# Redesigning a Three-Helix Minibinder Against HPPK

## The starting design and how it sits

The target is 2-amino-4-hydroxy-6-hydroxymethyldihydropteridine pyrophosphokinase (HPPK) from Xanthomonadaceae, an enzyme of folate biosynthesis.

Target sequence: MSAPSDCDRSPGCEAAIGLGANLGDPVATLRSAFDALAALPGTRLLAASPLYRSAAWGRQDQPPFVNAVARLHTRLEPDVLLEALLRIEAGHGRVRADDPALRWGPRLLDLDLLLYGARRIDTPGLRVPHPHLHERAFALRPLLDVWPDAAIPGLGPARDLLPGVDEAGVVRLDDGDDRSDRRL

The binder is a 70-residue bundle of three helices.

Starting design: MQEEVEKIADALIEAAKKMNSSERKEFRRAFKEFFDELFESPSSDPDDTFIKIVAIQIYLEVERFLAQVE

Structure prediction before any mutation:
């Protein structure tokens, strides 16, 4: 336990939020989500990672994902922060399916609480660190972009875990080249 | 309870619609500052948690509107 959380220096904690979208205009969706996170009360967006596209290798029924991570400082407790994330997801809606049998359509935006300071939380509605964070290059790569010293409680520094994870098919998008200006 | 959140958010949105651009920017700033104060201190009190859950719901509904009309 060599690196204490930032909670001791000021009210609040640093948290990492995973963002994902693969339908509609996923780049525009993630940019809107960064804006929504930055606008949360008691919260400051410390950094937004580059966007990454995940290859669709082996996924036959979904378009490729675009992923990113937000690093926040927040005074929202974990359960309040989770509620905020759920409301932001809901505000972005769902894609209407062409098939009436699929009327529930997939969600346009996924938000995951990846880390909340150094805390370990395991309740029916919330697991922190996110249980698959250490296995997912599309989360670890952008996490390290905004939080190079991130530690995953129970597992150690995230930078030490990335070499053991398959990064094939995770491609950084150039922010200037892949922003909404290109995706019209 | 969801109905009460929607009623409060709708009333605030309707008030914001009657403002001019300068007034709405000030309202948005003051609105965030008011809610920032609610989250200044952590609390394990279940009543405080409930209030904060309701507060974040109202806040996000109104903020979404304010962001759209900016």
């Amino acid at each position: 336990m060599s690196a204490p959380s930032d909670c001791d220096r000021s009210p609040g904690c640093e948290a990492a939020i995973g963002l994902g979208a693969n339908l509609g205009d996923p780049v525009a969706t993630l940019r809107s989500a960064f804006d929504a996170l930055a606008a949360l009360p008691g919260t400051r967006l410390l950094a937004a990672s580059p966007l990454y596209r995940s290859a669709a290798w082996g996924r036959q029924d979904q378009p490729p994902f675009v992923n990113a991570v937000a690093r926040l400082h927040t005074r929202l407790e974990p359960d309040v922060l989770l509620e905020a994330l759920l409301r932001i997801e809901a505000g972005h809606g769902r894609v209407r399916a062409d098939d009436p049998a699929l009327r529930w359509g997939p969600r346009l935006l996924d938000l995951d609480l990846l880390l909340y300071g150094a805390r370990r939380i395991d309740t029916p509605g919330l697991r922190v660190p996110h249980p698959h964070l250490h296995e997912r290059a599309f989360a670890l790569r952008p996490l390290l972009d905004v939080w190079p010293d991130a530690a995953i409680p129970g597992l150690g520094p995230a930078r030490d875990l990335l070499p053991g994870v398959d990064e094939a098919g995770v491609v950084r998008l150039d922010d200037g080249d892949d922003r909404s200006d290109r995706r019209l | 309870m969801q109905e009460e959140v929607e009623k409060i958010a709708d009333a605030l949105i309707e008030a914001a619609k009657k403002m001019n651009s300068s007034e709405r920017k000030e309202f948005r700033r003051a609105f965030k500052e008011f809610f920032d104060e609610l989250f200044e201190s952590p609390s394990s009190d279940p009543d405080d948690t409930f209030i904060k859950i309701v507060a974040i719901q109202i806040y996000l509904e109104v903020e979404r509107f304010l962001a759209q009309v900016e």

Helices 2 and 3 supply nearly all of the contact. On helix 2, F35 and F39 pack on the target's P41, and D36 hydrogen-bonds to the backbone of the target's G42. On helix 3, I53, I56, Q57 and L60 line up along the target's helix from V80 to R87, while Y59 reaches A39 and P41. Helix 1 adds only Q2, bonded to the target's R87.

Structures and binding effects alike come from a prediction model's scoring of the interface; none were measured. Each variant is compared with the parent sequence, the best design so far, and replaces it only if it is predicted to do better.

## The R87 edge and the loop after helix 2

Problem: Q2N/P42L shortens the binder's Q2, which hydrogen-bonds to the target's R87, and replaces loop residue P42, which only grazes the target's E77. Does the edge need either one?

Solution: The modelled interaction is essentially unchanged, and the parent sequence stays. N2 and L42 make no lasting contact, but the binder's M1 now packs on R87 and its K52 forms a salt bridge with E77. These gains may offset the lost hydrogen bond.

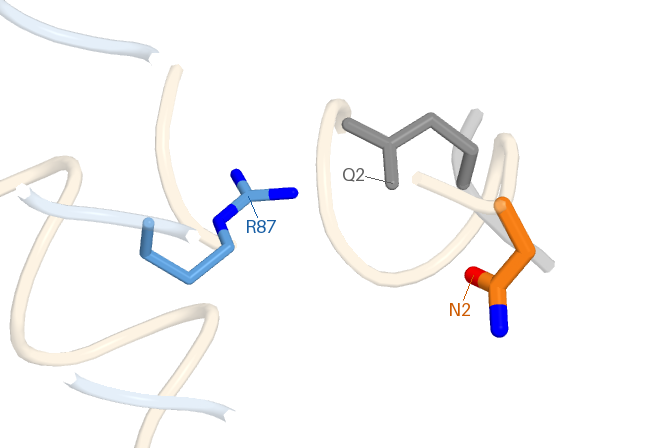
Q2N near the target's R87, with the old side chain in gray, the new one in orange and the target in blue. Here and below, any dashes link polar atoms that lie close in one sampled model; the text follows the consensus of the predictions, so the two can differ.

## Around V80 and R75

Problem: F39M/E40A changes two neighbours on helix 2. F39 packs on the target's P41, L76 and V80; E40 lightly touches P11 and R75. Can a flexible side chain and a tiny one serve here?

Solution: The modelled interface improves, and both substitutions carry forward. M39 keeps all three of F39's contacts, and A40 packs on R75. So similar a set of contacts doesn't explain the gain, nor can it be assigned to either substitution.

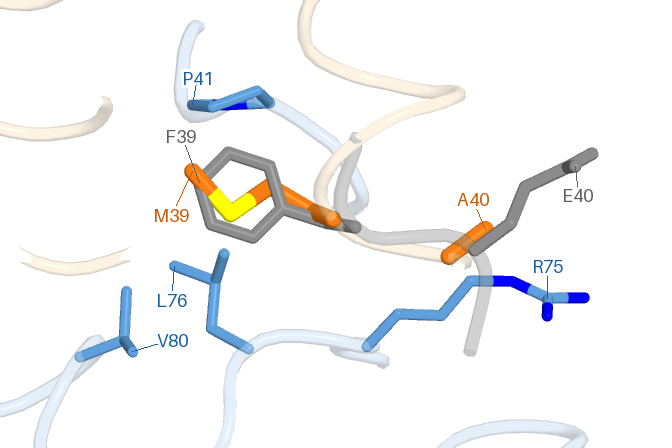
F39M and E40A beside the target's P41, R75, L76 and V80.

Problem: K52V/I56L works on helix 3. K52 packs on the target's V80, and I56 on P41, V80, E83 and A84. Is one greasy side chain here as good as another?

Solution: This variant is predicted to destabilize the complex strongly, so the parent sequence stays. Both new residues keep the old contacts, but Q2 loses R87, and M39 and I53 lose V80. Leucine's different shape may disturb the packing around it, though K52V could contribute.

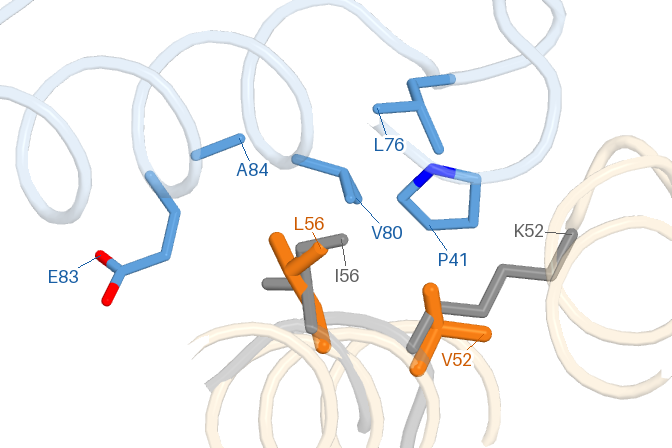
I56L and K52V beside the target's P41, L76, V80, E83 and A84.

Problem: A40L/R64L enlarges A40, which packs on the target's R75, and removes the charge of R64, which hydrogen-bonds to the backbone of R87 from late in helix 3. Does extra grease pay?

Solution: The modelled interaction gets weaker, and neither substitution is kept. L40 still packs on R75, but L64 makes only slight contact, and M39 loses V80. A leucine side chain cannot hydrogen-bond, which probably accounts for part of the loss.

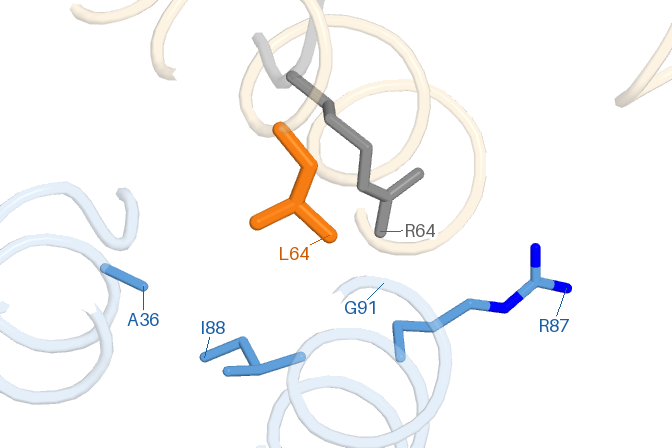
R64L near the target's A36, R87, I88 and G91.

## Across P41, E83 and G42

Problem: I56P/Q57D falls mid-helix 3. I56 packs on the target's P41, V80, E83 and A84; Q57 packs on E83 and R87 and hydrogen-bonds to E83. Can this stretch take a proline and an acid?

Solution: The modelled interface deteriorates severely, and the parent sequence stands. The model no longer places the binder with confidence, so no new contacts can be read. Proline tends to break helices, and aspartate would bring a second negative charge near E83; either could be responsible.

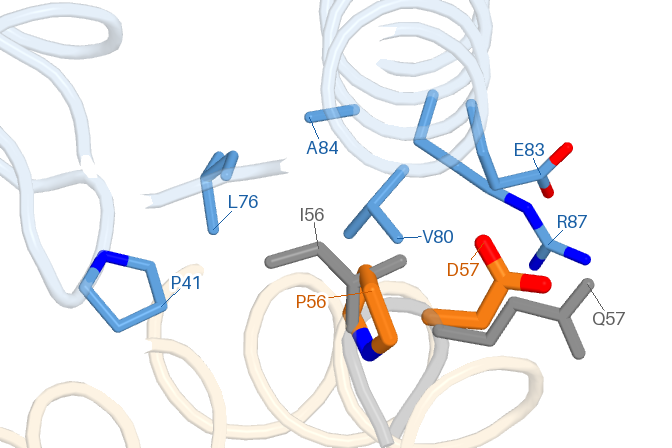
I56P and Q57D, laid onto the earlier design's pose, with the target's P41, L76, V80, E83, A84 and R87.

Problem: Q2W/F35W places a large aromatic at two sites: Q2, bonded to the target's R87, and F35, packed on P41. Does more aromatic surface help?

Solution: Far from it: the modelled interaction becomes much weaker, and the parent sequence is unchanged. W35 still packs on P41, but W2 finds no lasting partner, M39 loses V80 and R64 loses its bond to R87's backbone. Tryptophan's bulk may be pushing the helices out of register.

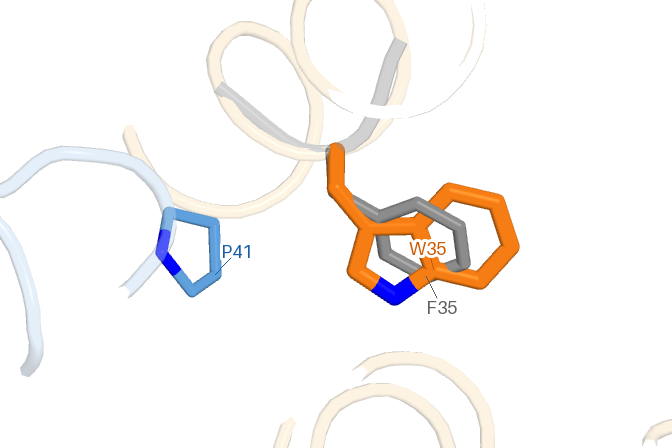
F35W against the target's P41.

Problem: E6D/D36T shortens E6, which has no steady contact, and swaps the charge of D36, bonded to the backbone of the target's G42, for a small hydroxyl. Can position 36 do without its acid?

Solution: The variant is predicted to stabilize the complex, and D6 and T36 join the parent sequence. T36 keeps the bond to G42's backbone and also packs on P41 and G42, while K32 gains a bond to A38's backbone and packs on P41. Threonine's methyl group probably suits the proline, though E6D is not tested separately.

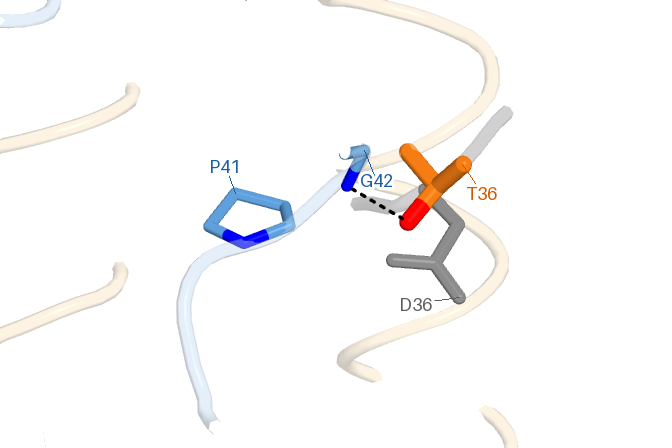
D36T with the target's P41 and G42.

## Back to R87, then along the P41 groove

Problem: Q2H/E37K changes Q2, bonded to the target's R87, and reverses the charge of E37, which touches nothing steadily. Will a histidine hold the arginine?

Solution: The modelled interface deteriorates, and both substitutions are dropped. Neither H2 nor K37 makes a steady contact. The lost bond to R87 may matter, but Q2N lost it too at no net cost, so the contacts leave the result only partly explained.

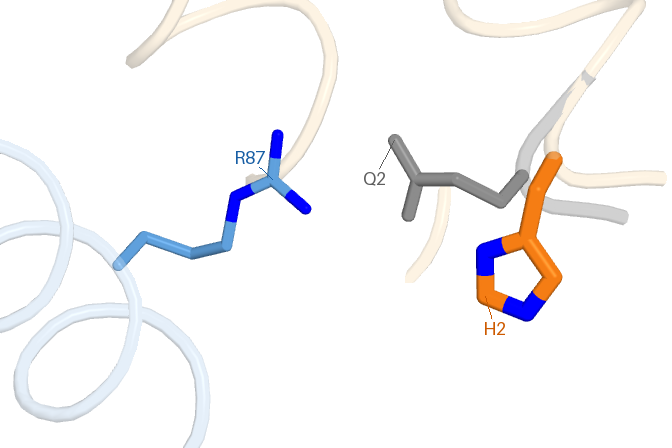
Q2H near the target's R87.

Problem: T36D/I56V restores the acid at 36, where T36 packs on the target's P41 and G42 and bonds to G42's backbone, and trims I56, which packs on P41, V80, E83 and A84. How much do a few methyl groups matter?

Solution: The modelled interaction gets weaker, so T36 and I56 remain. D36 keeps its hydrogen bond but not its packing, V56 loses A84, and K32 loses both A38 and P41. Less nonpolar surface at both sites fits the result.

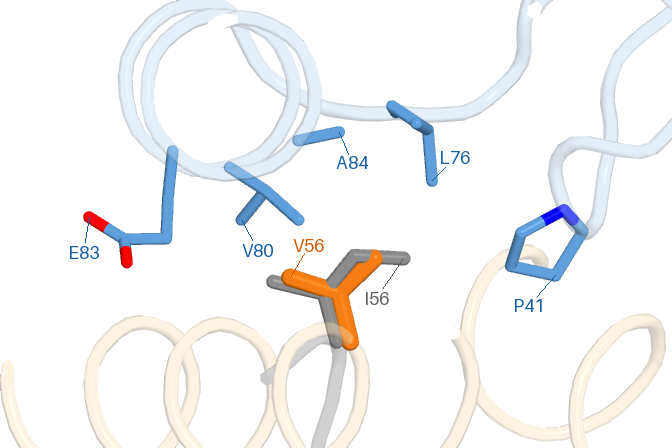
I56V with the target's P41, L76, V80, E83 and A84.

Problem: T36Q/Q57Y lengthens T36, which serves the target's P41 and G42, and puts an aromatic ring at Q57, which bonds to and packs on E83 and R87. Is there room for both?

Solution: The complex is predicted to be strongly destabilized, and the parent sequence holds. No reliable placement survives, so the contacts cannot say which substitution matters more. Both side chains are larger than those they replace, and crowding is a plausible cause.

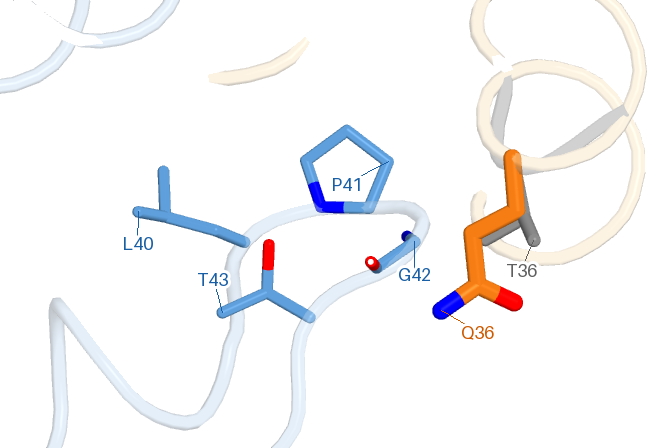
T36Q, laid onto the earlier design's pose, with the target's L40, P41, G42 and T43.

Problem: M39F/Q57Y returns phenylalanine to 39, where M39 packs on the target's P41, L76 and V80, and again tries tyrosine for Q57, partner of E83 and R87. Does the ring at 57 fare better in this company?

Solution: It does not; the modelled interface deteriorates sharply, and neither substitution stays. F39 keeps its contacts and the backbone of S43 bonds to E77, but Y57 reaches only R87, while Q2, T36 and A40 each lose a contact. The bulk of Y57 may again be a problem.

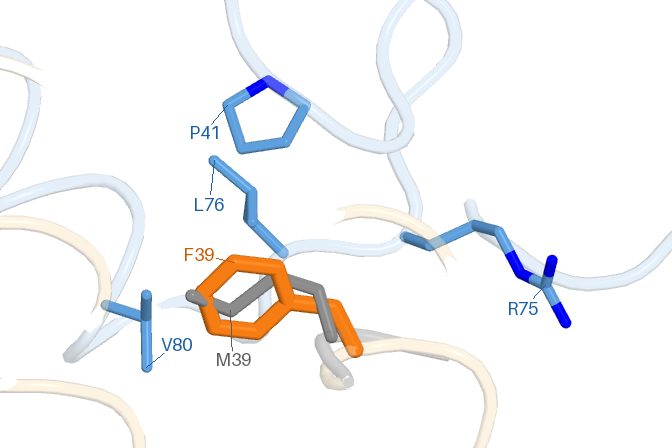
M39F with the target's P41, R75, L76 and V80.

## Helix 3 and the A38–T43 loop

Problem: I53L/R64E reshapes I53, which packs on the target's V80 and E83, and reverses the charge of R64, which packs on G91. Are these outer positions forgiving?

Solution: The modelled interaction weakens, and the parent sequence stays. L53 matches the old contacts, but E64 only brushes G91, K52 loses V80 and Q57 loses its bond to E83. Glutamate's shorter side chain may explain the poorer reach at 64.

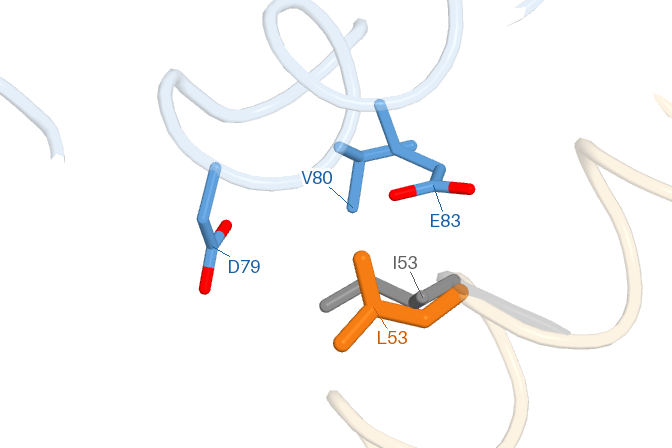
I53L with the target's D79, V80 and E83.

Problem: I56V/Q57L trims I56, packed on the target's P41, V80, E83 and A84, and makes Q57, which bonds to E83 and R87, nonpolar. Can grease at 57 make up for less at 56?

Solution: Apparently not: the modelled interface deteriorates, and both substitutions are set aside. V56 loses E83, L57 packs on R87 alone, and K32 and T36 lose contacts in the loop. Valine's smaller size may loosen the fit, but the pair leaves L57's own effect open.

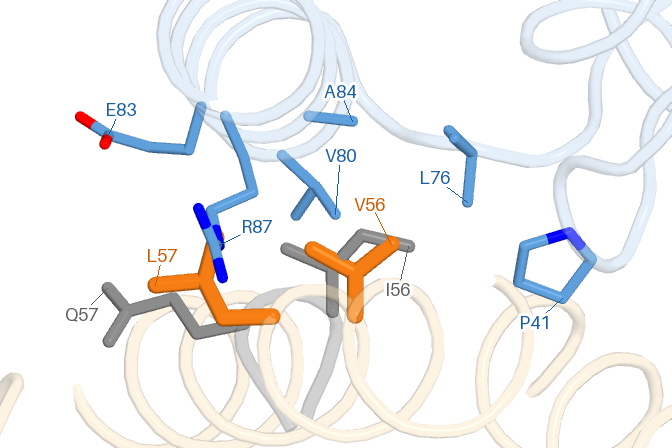
I56V and Q57L with the target's P41, L76, V80, E83, A84 and R87.

Problem: K32Y/F35I alters two helix 2 residues that pack on the target's P41; K32 also bonds to A38's backbone. Can the aromatic move from 35 to 32?

Solution: The model predicts a large destabilization, and K32 and F35 stay. Y32 and I35 still touch P41, but the A38 bond is gone, T36 and M39 lose P41, and K52 loses V80. Losing the flat ring at 35 may weaken the packing on the proline.

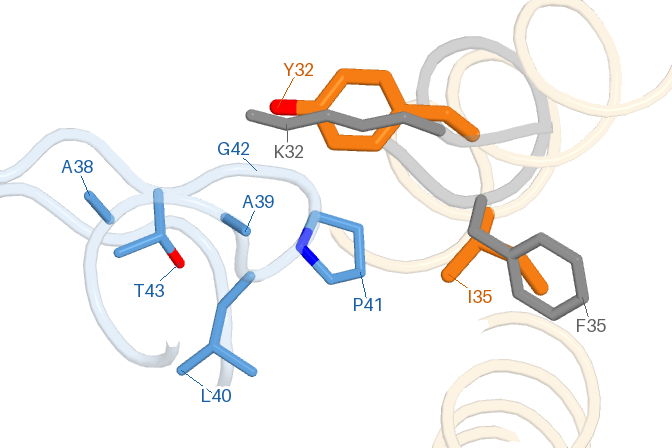
K32Y and F35I with the target's A38, A39, L40, P41, G42 and T43.

Problem: K32F/A40S removes the lysine that bonds to the target's A38 backbone and packs on P41, and gives A40, packed on R75, a hydroxyl. Is the lysine's charged end dispensable?

Solution: The modelled interaction gets weaker, and the parent sequence remains. S40 gains a bond to R75 and F32 still packs on P41, but the A38 bond disappears, as do T36's packing on P41 and R64's on G91. Phenylalanine cannot replace the lysine's hydrogen bond, a likely part of the cost.

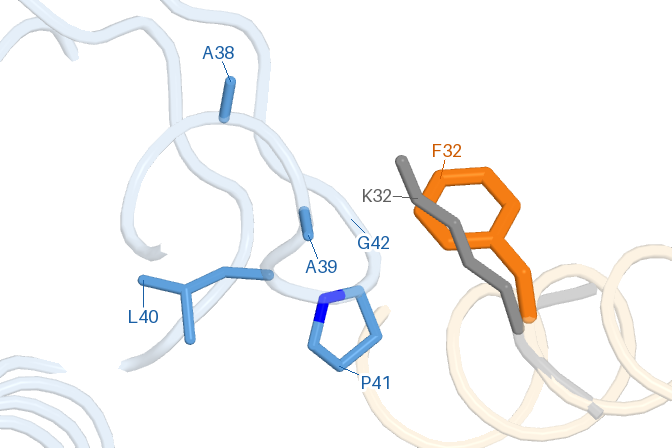
K32F with the target's A38, A39, L40, P41 and G42.

## From A39 to R87

Problem: Y59S/R64K cuts back Y59, which packs on the target's P41 and bonds to A39's backbone, and swaps R64, packed on G91, for another positive residue. What does the tyrosine contribute?

Solution: The modelled interface deteriorates badly, so both originals stay. S59 hardly meets P41, K64 hardly meets G91, and M39 loses V80. Serine is too small to replace the ring, which probably matters, though R64K may add to the damage.

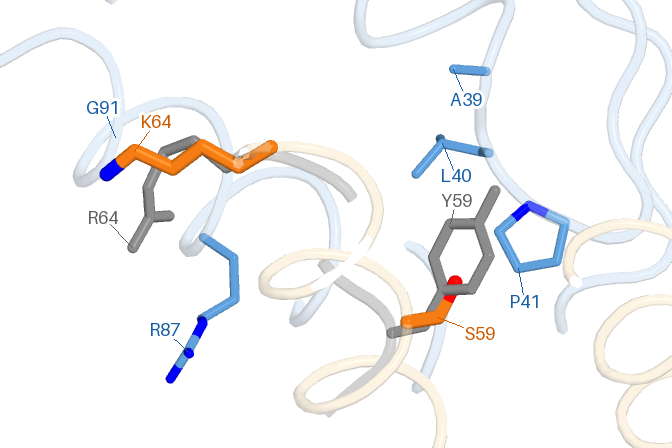
Y59S and R64K with the target's A39, L40, P41, R87 and G91.

Problem: K32Y/T36S tests K32, which holds the target's A38 and P41, along with T36, which packs on P41 and G42 and bonds to G42's backbone. Is a hydroxyl at each position enough?

Solution: The complex is predicted to be less stable, and the parent sequence holds. Y32 finds a new bond to T43's backbone and S36 keeps the one to G42, but S36 no longer packs on G42. Serine lacks threonine's methyl group, which may explain that loss.

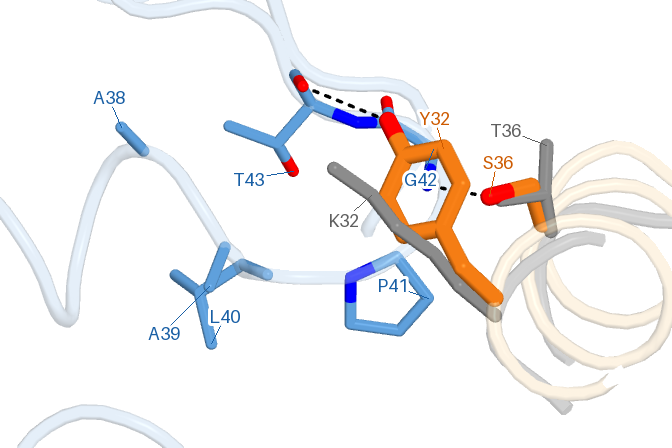
K32Y and T36S with the target's A38, A39, L40, P41, G42 and T43.

Problem: Q57L/L60I brings leucine back to 57, where Q57 bonds to the target's E83 and R87, and reshapes L60, which packs on L40, A84 and R87. Does L57 do better with a new neighbour?

Solution: This time the modelled interface improves, and both substitutions are carried forward. L57 keeps only R87, but I60 adds I88, Y59 adds L40, I56 adds L76 and E61 adds R87, against lost contacts from M39 to V80 and I56 to E83. Broader nonpolar packing may outweigh the lost hydrogen bonds.

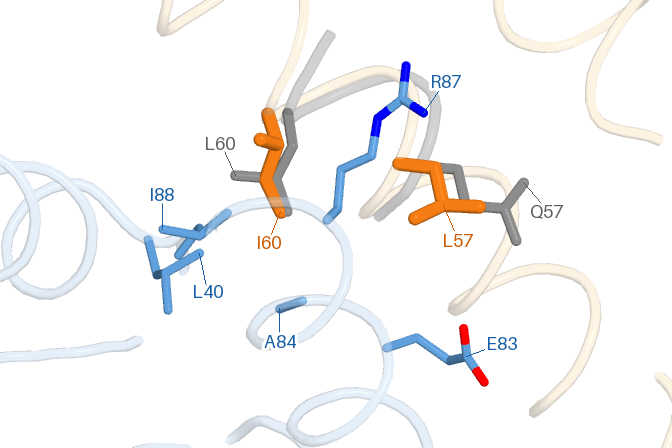
L60I and Q57L with the target's L40, E83, A84, R87 and I88.

## The finished interface

The last variant is the overall best, predicted to be far better than the start. It carries E6D, D36T, F39M, E40A, Q57L and L60I.

Final design: MQEEVDKIADALIEAAKKMNSSERKEFRRAFKEFFTELMASPSSDPDDTFIKIVAILIYIEVERFLAQVE

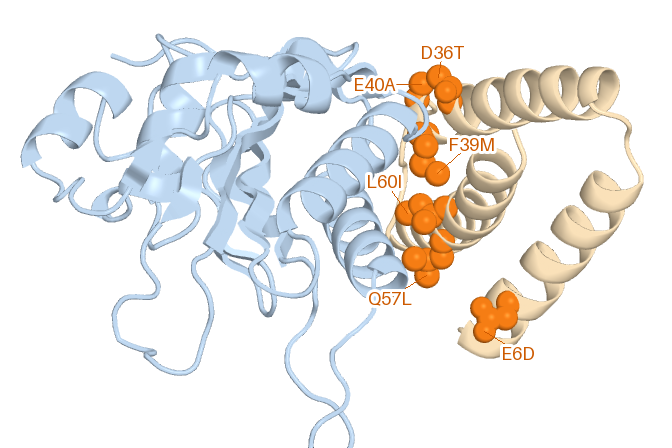
The whole final complex, with the target in pale blue, the binder in pale orange and the side chains that differ from the start as orange spheres.

## What this target wants from a binder

The predictions favor a snug, mostly nonpolar surface around the target's P41, framed by hydrogen bonds to its loop backbone. F35, I56 and Y59 are the core: every replacement tried there scores worse, always alongside a second substitution. They call for a phenylalanine, an isoleucine and a tyrosine that also bonds to A39.

Position 36 favors threonine, small enough to pack on P41 yet able to bond to G42's backbone; aspartate, serine and glutamine all come in worse pairs. K32 is best left as a long, positive side chain that reaches A38, and R64 as arginine near R87 and G91. Methionine at 39 and alanine at 40 arrive together, so their credit is shared.

At 57, avoid tyrosine and aspartate, which appear only in much worse variants. Leucine there depends on context: it falls short beside V56 and succeeds beside I60. Above all, be wary of extra bulk and of proline within the helices. Keeping a contact is no guarantee either, since several weaker variants still touch the same target residues.